How does a nanobody hold on to a surface where oily side chains, exposed backbone and positive charges lie side by side? That is the problem posed by the strands and adjoining helix at this site on a cyclic nucleotide-binding domain-containing protein from Bullifex porci.

Target: MEQGVNMVREAKYKKGNIIYRQGEAANEIFFIKYGSVYLYLDYKKEGEKLISIAREGKVFGELGVIESKPRTMTAVAADETIVTIVDKESFPSYIKENQNKMIIIMESLSSRIRAQSQKLVKACKVVATYLEEKESKKSVDKALIEKMKTLAAEDRRAKG

Starting nanobody: QVQLQESGGGSVQAGGSLRLSCVASGSSRSFAAMDWYRQAPGKQRELVAGILEVGNTNYGDFVKGRFTISRDNAKNTVYLQMDSLKPEDTAVYYCAAIELSGGGPPKHYWGHGTQVTVSS

Modelled complex:
């Protein structure tokens, strides 16, 4: 009667279980009911880096599904973890019936934007300091220096 | 051997502020993540805030912008600025750190905890 409708399921992972690997096709979104998931770049390789931790009540694996692109990171269960798994084809219907899950996705994206903005401001401060030191010795693009100082000052007012 | 030492706890009236610090010693490597957890009597330990070596932060839903986590990677120190404290924030606050082990499961370290008491 109903076709393809119930690719929404629960799964349980033990600590260290690999949920998906970097480079795989992104066909599922995961909502964490319990536990946590580590998201690695270059897992178990030279340059391995922990990029994100998805914790209880949060989402992971959504970007590749939303963008129709491969997994950018390897997801590994940090501890005993229980997830709701929603396949790509079921995602629109699932969100229609579970609008609070869309809020969770939006919060995840907002948090990432804020984190990247903070990193950008820090980078601008470093560059501005470096360029000021070079200005004392040689010609320097003063417009660039003033731009970096303006961005850094805006960050101080926003925090202060 | 890695040790985590919390400081900055104490008693404060509702609406007040505290700043917690946690210093990690016994490892020359920076940690992939440093977190603050809290546990009130009879309740489960819950995440307050976490910060990754790469700078990304996350907060428990109950924080609602009142707390700010930061870290100094050179000193292996994490800070928690707690503002607009409420009696519900009364708990023992624990520092935790995650060390990557080069392909094995990450290692977790916990501090001994520091008491935060918020009176109405």
């Amino acid at each position: 009667m109903e076709q393809g409708v119930n690719m929404v399921r629960e799964a349980k992972y033990k600590k260290g279980n690999i949920i998906y690997r970097q480079g795989e096709a992104a066909n599922e979104i995961f909502f964490i009911k319990y536990g946590s998931v580590y998201l690695y770049l270059d897992y178990k390789k030279e340059g391995e880096k922990l990029i994100s931790i998805a914790r209880e009540g949060k989402v992971f694996g959504e970007l590749g599904v939303i963008e129709s692109k491969p997994r950018t990171m390897t997801a590994v269960a940090a501890d005993e973890t229980i997830v709701t798994i929603v396949d790509k084809e079921s995602f629109p219907s699932y969100i229609k019936e579970n609008q609070n899950k869309m809020i969770i996705i939006m919060e995840s994206l907002s948090s990432r934007i804020r984190a990247q903005s903070q990193k950008l401001v820090k980078a601008c401060k470093v560059v501005a300091t470096y360029l000021e030191e070079k200005e004392s010795k040689k010609s320097v693009d003063k417009a660039l220096i003033e731009k970096m100082k303006t961005l850094a000052a805006e960050d101080r007012r926003a925090k202060g | 051997q890695v040790q985590l030492q919390e400081s900055g706890g104490g008693s404060v009236q509702a609406g007040g502020s505290l700043r917690l610090s946690c210093v990690a010693s016994g490892s020359s490597r920076s940690f992939a993540a440093m977190d603050w957890y809290r546990q009130a009597p009879g309740k489960q330990r819950e995440l307050v805030a976490g910060i990754l070596e790469v700078g990304n932060t996350n907060y428990g839903d109950f924080v609602k912008g009142r707390f700010t986590i930061s870290r100094d990677n050179a000193k292996n120190t994490v800070y928690l600025q707690m503002d607009s404290l409420k009696p519900e924030d009364t708990a023992v606050y624990y520092c935790a750190a995650i060390e990557l082990s080069g392909g094995g499961p990450p290692k977790h370290y916990w501090g001994h905890g520091t008491q935060v008491t918020v009176s109405s």

All structures and binding effects here are computed estimates, not measurements. Residues are numbered sequentially along each chain, not by an antibody scheme. Each round mutates the template, meaning the best design so far.

If we introduce D35L in CDR1, should we expect the binder to improve?

Result: No, expect a steep decline. Binder Asp35 forms a salt bridge with target Arg55, and with leucine there, the nanobody cannot be placed reliably. Leucine probably leaves the arginine's charge without a partner.

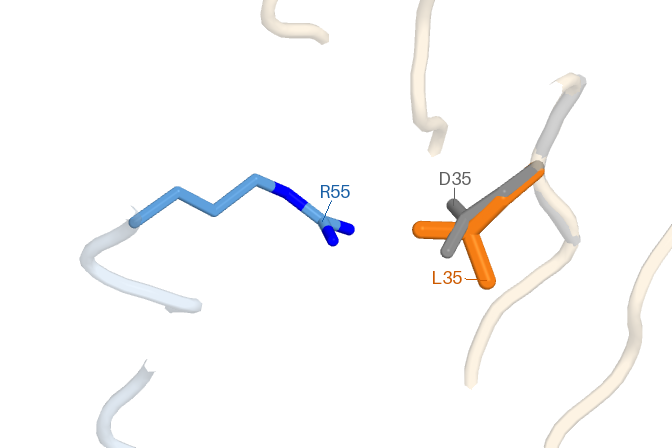
D35L overlaid on the template's pose beside target Arg55, with the old side chain gray, the new one orange and the target blue. The close-ups each come from a single predicted structure, whose polar contacts are dashed; a bond that most other predictions lack is treated as absent in the text.

Is predicted binding lost with V54L in CDR2?

Result: Yes, it declines sharply. Binder Val54 grazes target Lys49, Leu50, Ile51 and Lys119, while the leucine variant has no dependable binding position. Extra hydrophobic bulk alone seems not to suit this spot.

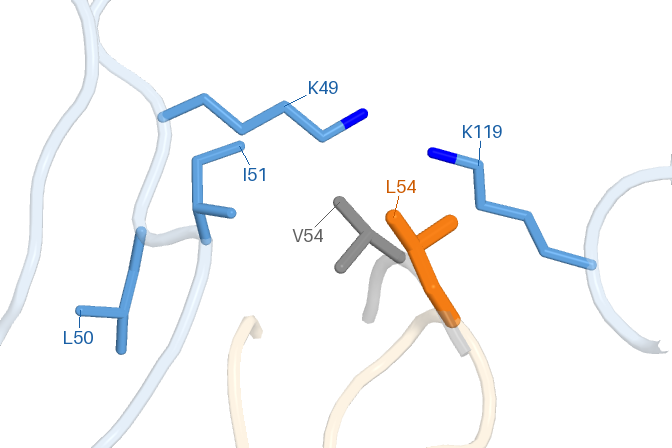
V54L beside target Lys49, Leu50, Ile51 and Lys119.

Which direction does predicted affinity move with G102L in CDR3?

Result: Downward. Binder Gly102 has no consistent target contact, and the variant's placement is uncertain, so contacts do not explain the loss. The loop may need glycine's flexibility.

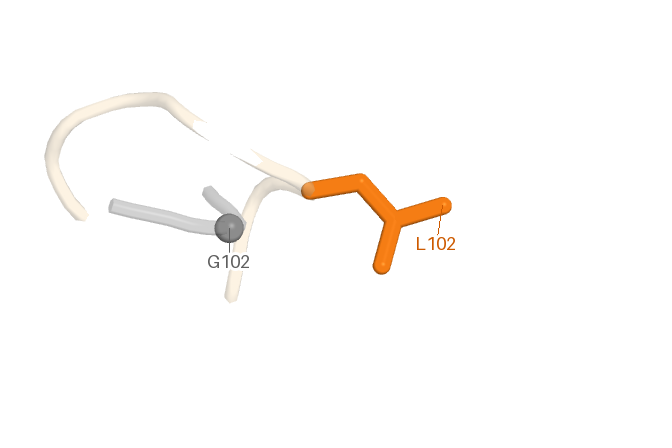
G102L overlaid on the template's pose, with no target residue close enough to draw.

Should we expect N58Y in CDR2 to improve the binder?

Result: No, expect no meaningful change. Binder Asn58 only brushes target Arg55, whereas tyrosine rests against it and forms a hydrogen bond. Added contact need not bring a net gain, and the starting design remains the template.

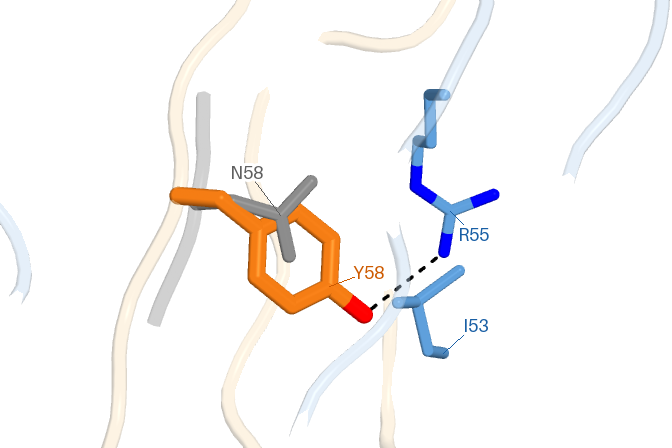
N58Y beside target Ile53 and Arg55.

Is modelled binding lost with A33G in CDR1 and L52N in CDR2?

Result: Yes, it falls steeply. Binder Ala33 lightly meets target Ile53, and binder Leu52 lies against target Ser52 and Ile53. The variant yields no trustworthy complex. Lost nonpolar contact is a plausible cause, but the two mutations cannot be separated.

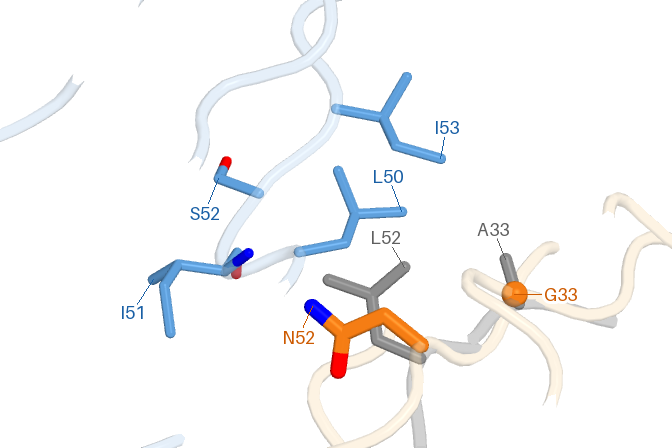
L52N and A33G overlaid on the template's pose, with target Leu50, Ile51, Ser52 and Ile53.

Which way does predicted affinity move with V54W, N56L and N58D in CDR2, plus G104Y in CDR3?

Result: Upward, by a wide margin. Marginal CDR2 contacts become substantial. Binder Trp54 hydrogen-bonds to the backbone of target Ile51 and presses against Ile51, Ala115, Gln116 and Lys119, spanning strand and helix. Where binder Asn56 skimmed target Ile51 and Ala115, leucine settles against Ser52, Ser111, Arg112 and Ala115.

Binder Asp58 adds a salt bridge to target Arg55, while binder Tyr104, like the glycine before it, makes no lasting contact. The CDR2 mutations probably supply the gain, though none is isolated. All four enter the new template.

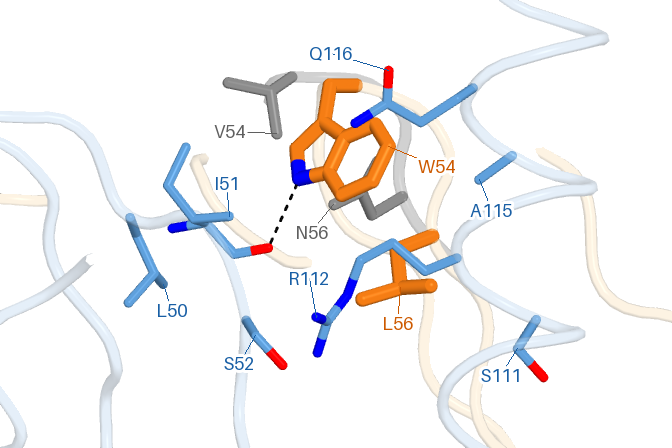
V54W and N56L beside target Leu50, Ile51, Ser52, Ser111, Arg112, Ala115 and Gln116.

If we introduce L56I and D58N, should we expect an improvement?

Result: No, expect a large decline. Asparagine removes the charge that paired binder Asp58 with target Arg55, and isoleucine branches nearer the backbone than binder Leu56, perhaps fitting the helix poorly. Either could explain why no clear binding position emerges.

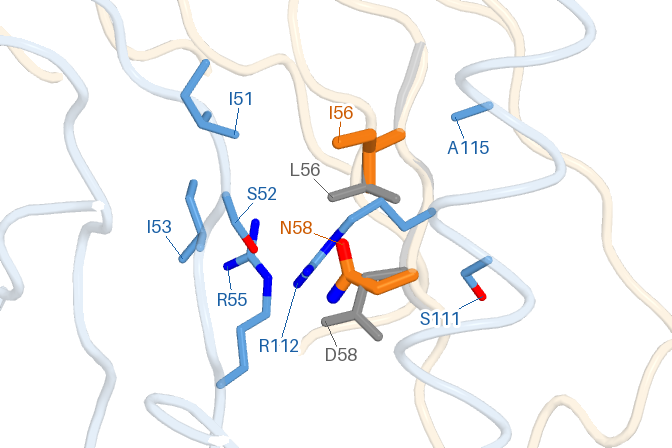
L56I and D58N overlaid on the template's pose, with target Ile51, Ser52, Ile53, Arg55, Ser111, Arg112 and Ala115.

Is predicted binding lost with L56Y?

Result: Yes, it drops sharply. Binder Leu56 sits between target Ser52 and the helix, and the tyrosine variant cannot be positioned with confidence. A rigid ring may be too large for that space.

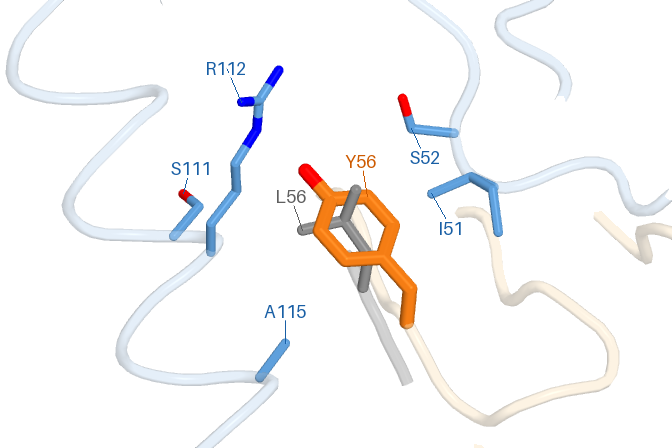
L56Y beside target Ile51, Ser52, Ser111, Arg112 and Ala115.

Which direction does computed affinity move with W54F?

Result: Far downward. Phenylalanine is aromatic but smaller, and lacks the ring NH that binder Trp54 can donate to the backbone of target Ile51. The complex becomes uncertain, suggesting that tryptophan's reach, its hydrogen bond or both matter.

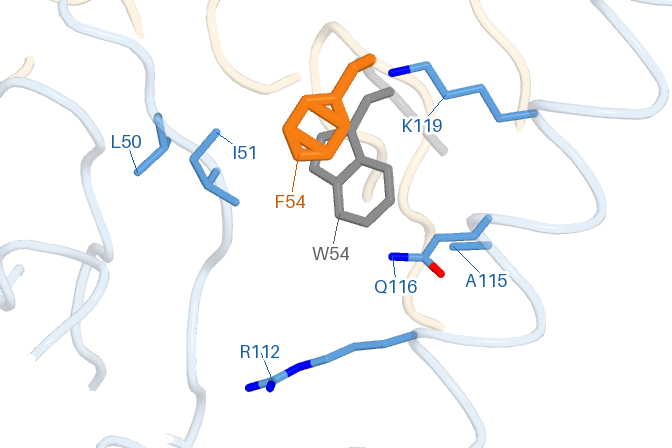
W54F beside target Leu50, Ile51, Arg112, Ala115, Gln116 and Lys119.

Should we expect improvement from G50L and Y59I in CDR2, with I98V and L100R in CDR3?

Result: No, expect a severe decline. In the template, Gly50 just reaches target Arg55, Tyr59 has no regular partner, Ile98 meets target Tyr38, and Leu100 covers target Tyr40 and Leu50. The variant has no reliable placement. Crowding at position 50, a shorter side chain at 98 or a charge at 100 could each contribute.

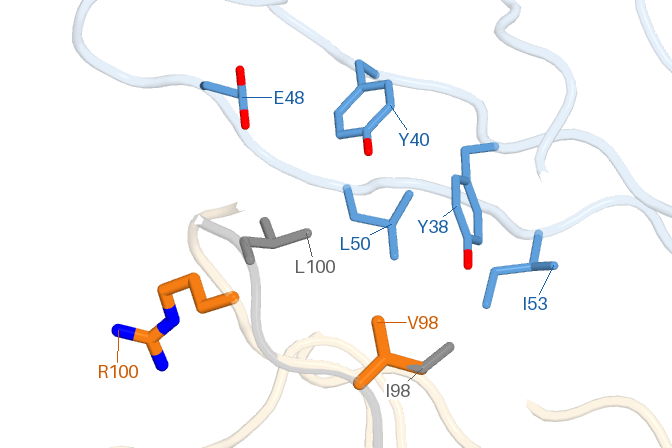
I98V and L100R overlaid on the template's pose, with target Tyr38, Tyr40, Glu48, Leu50 and Ile53.

Is predicted binding lost with F31M in CDR1?

Result: No, a gain is predicted. Neither phenylalanine nor methionine here touches the target consistently, so contacts leave the gain unexplained. Met31 joins the template.

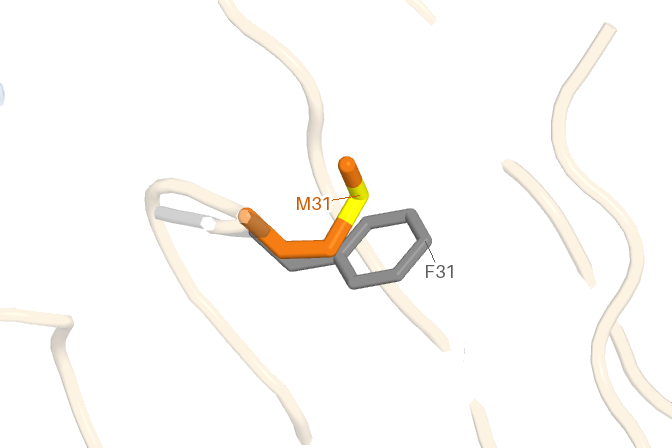
F31M, with no target residue close enough to draw.

Which way does modelled affinity move with L52Y?

Result: Steeply downward. Binder Leu52 lies along target Ile51, Ser52 and Ile53, while tyrosine gives no convincing complex. Its ring may hold CDR2 away from this strand.

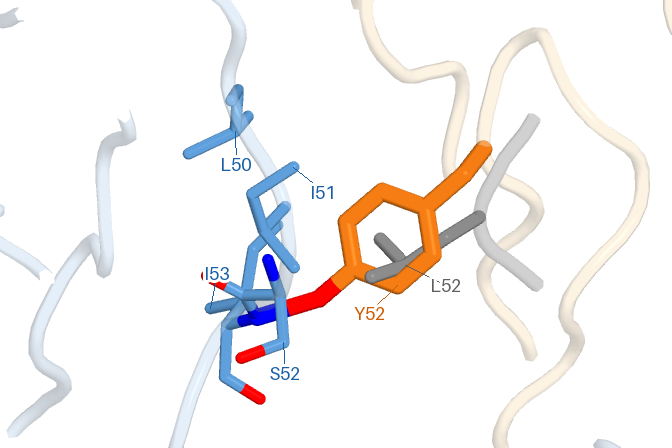
L52Y beside target Leu50, Ile51, Ser52 and Ile53.

If we introduce G50Q and L56V in CDR2, with Y104W and P106D in CDR3, should we expect improvement?

Result: No, expect a major decline. Binder Gly50 and Tyr104 make no regular contact in this template. Valine, however, shortens the side chain reaching the target helix, and aspartate puts a charge where binder Pro106 rests on target Tyr38. The variant's position is unresolved, and no single mutation can be blamed.

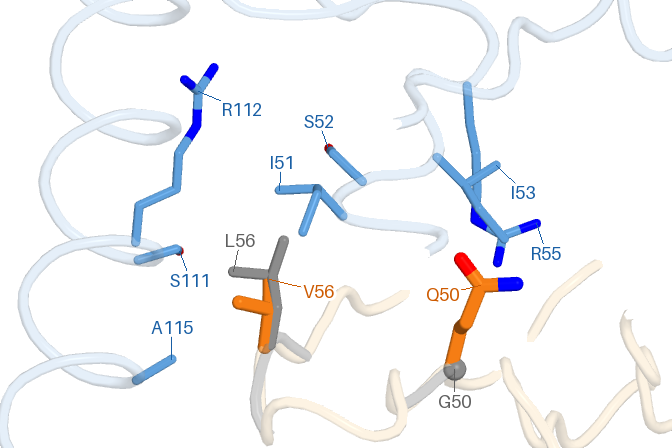
L56V and G50Q overlaid on the template's pose, with target Ile51, Ser52, Ile53, Arg55, Ser111, Arg112 and Ala115.

Is computed binding lost with S30P in CDR1 and L52V in CDR2?

Result: No, it is expected to improve. Binder position 30 has no stable contact before or after. Binder Val52 only skims target Leu50 through Ile53, more lightly than leucine did, but binder Glu53 gains a salt bridge to target Lys49. Valine may let CDR2 shift, or proline may stiffen CDR1. Both mutations are carried forward.

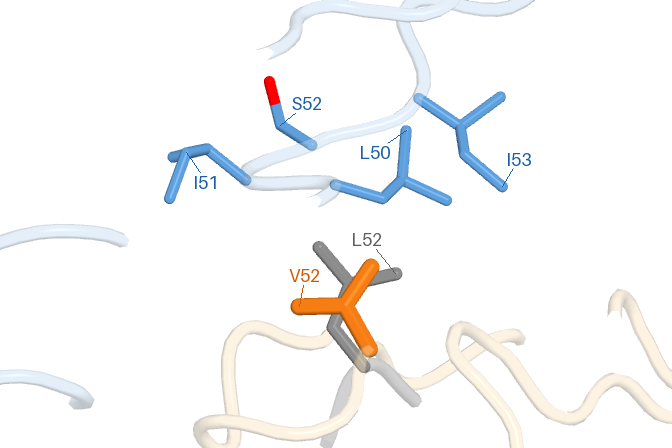
L52V beside target Leu50, Ile51, Ser52 and Ile53.

Which direction does predicted affinity move with D35A, V52W, W54M and G103Q, spread over all three CDRs?

Result: Sharply downward. Alanine cannot keep the salt bridge to target Arg55, nor methionine the hydrogen bond to target Ile51. Tryptophan at binder position 52 may crowd the strand, and glutamine replaces a glycine that brushes target Lys44 and Glu48. No dependable complex emerges, and the causes cannot be untangled, so the template stands.

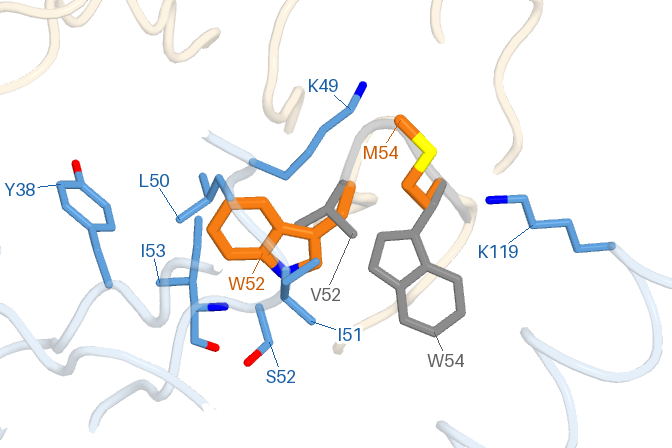
W54M and V52W overlaid on the template's pose, with target Tyr38, Lys49, Leu50, Ile51, Ser52, Ile53 and Lys119.

The best design carries S30P, F31M, L52V, V54W, N56L, N58D and G104Y. Its interface is confidently modelled, and it is predicted to bind far better than the starting nanobody.

Best design: QVQLQESGGGSVQAGGSLRLSCVASGSSRPMAAMDWYRQAPGKQRELVAGIVEWGLTDYGDFVKGRFTISRDNAKNTVYLQMDSLKPEDTAVYYCAAIELSGGYPPKHYWGHGTQVTVSS

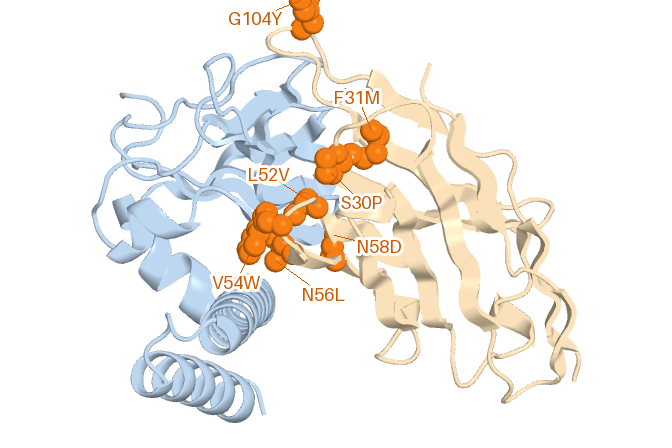
The whole final complex, with the target pale blue, the binder pale orange and side chains that differ from the start as orange spheres.

The predictions favor a CDR2 that spans the target's strand and helix. That means tryptophan at binder position 54, combining broad contact with a hydrogen bond to target Ile51's backbone, leucine at 56, and a modest aliphatic side chain at 52.

They also favor acids opposite the target's positive charges: binder Asp35 and Asp58 for target Arg55, binder Glu53 for target Lys49, and framework Asp61 for target Lys58. Framework Leu47 also flanks target Arg55. Binder Ala32 and Leu100 give target Leu50 nonpolar cover, while binder Ile98 and Pro106 rest against target Tyr38 and binder His108 hydrogen-bonds to it.

The predictions disfavor losing the acid at binder position 35, leucine or phenylalanine at 54, tyrosine at 52 or 56, and leucine at 102. Larger side chains at 50, isoleucine or valine at 56, and charges at 100 or 106 are also suspect, though they appear only alongside other mutations.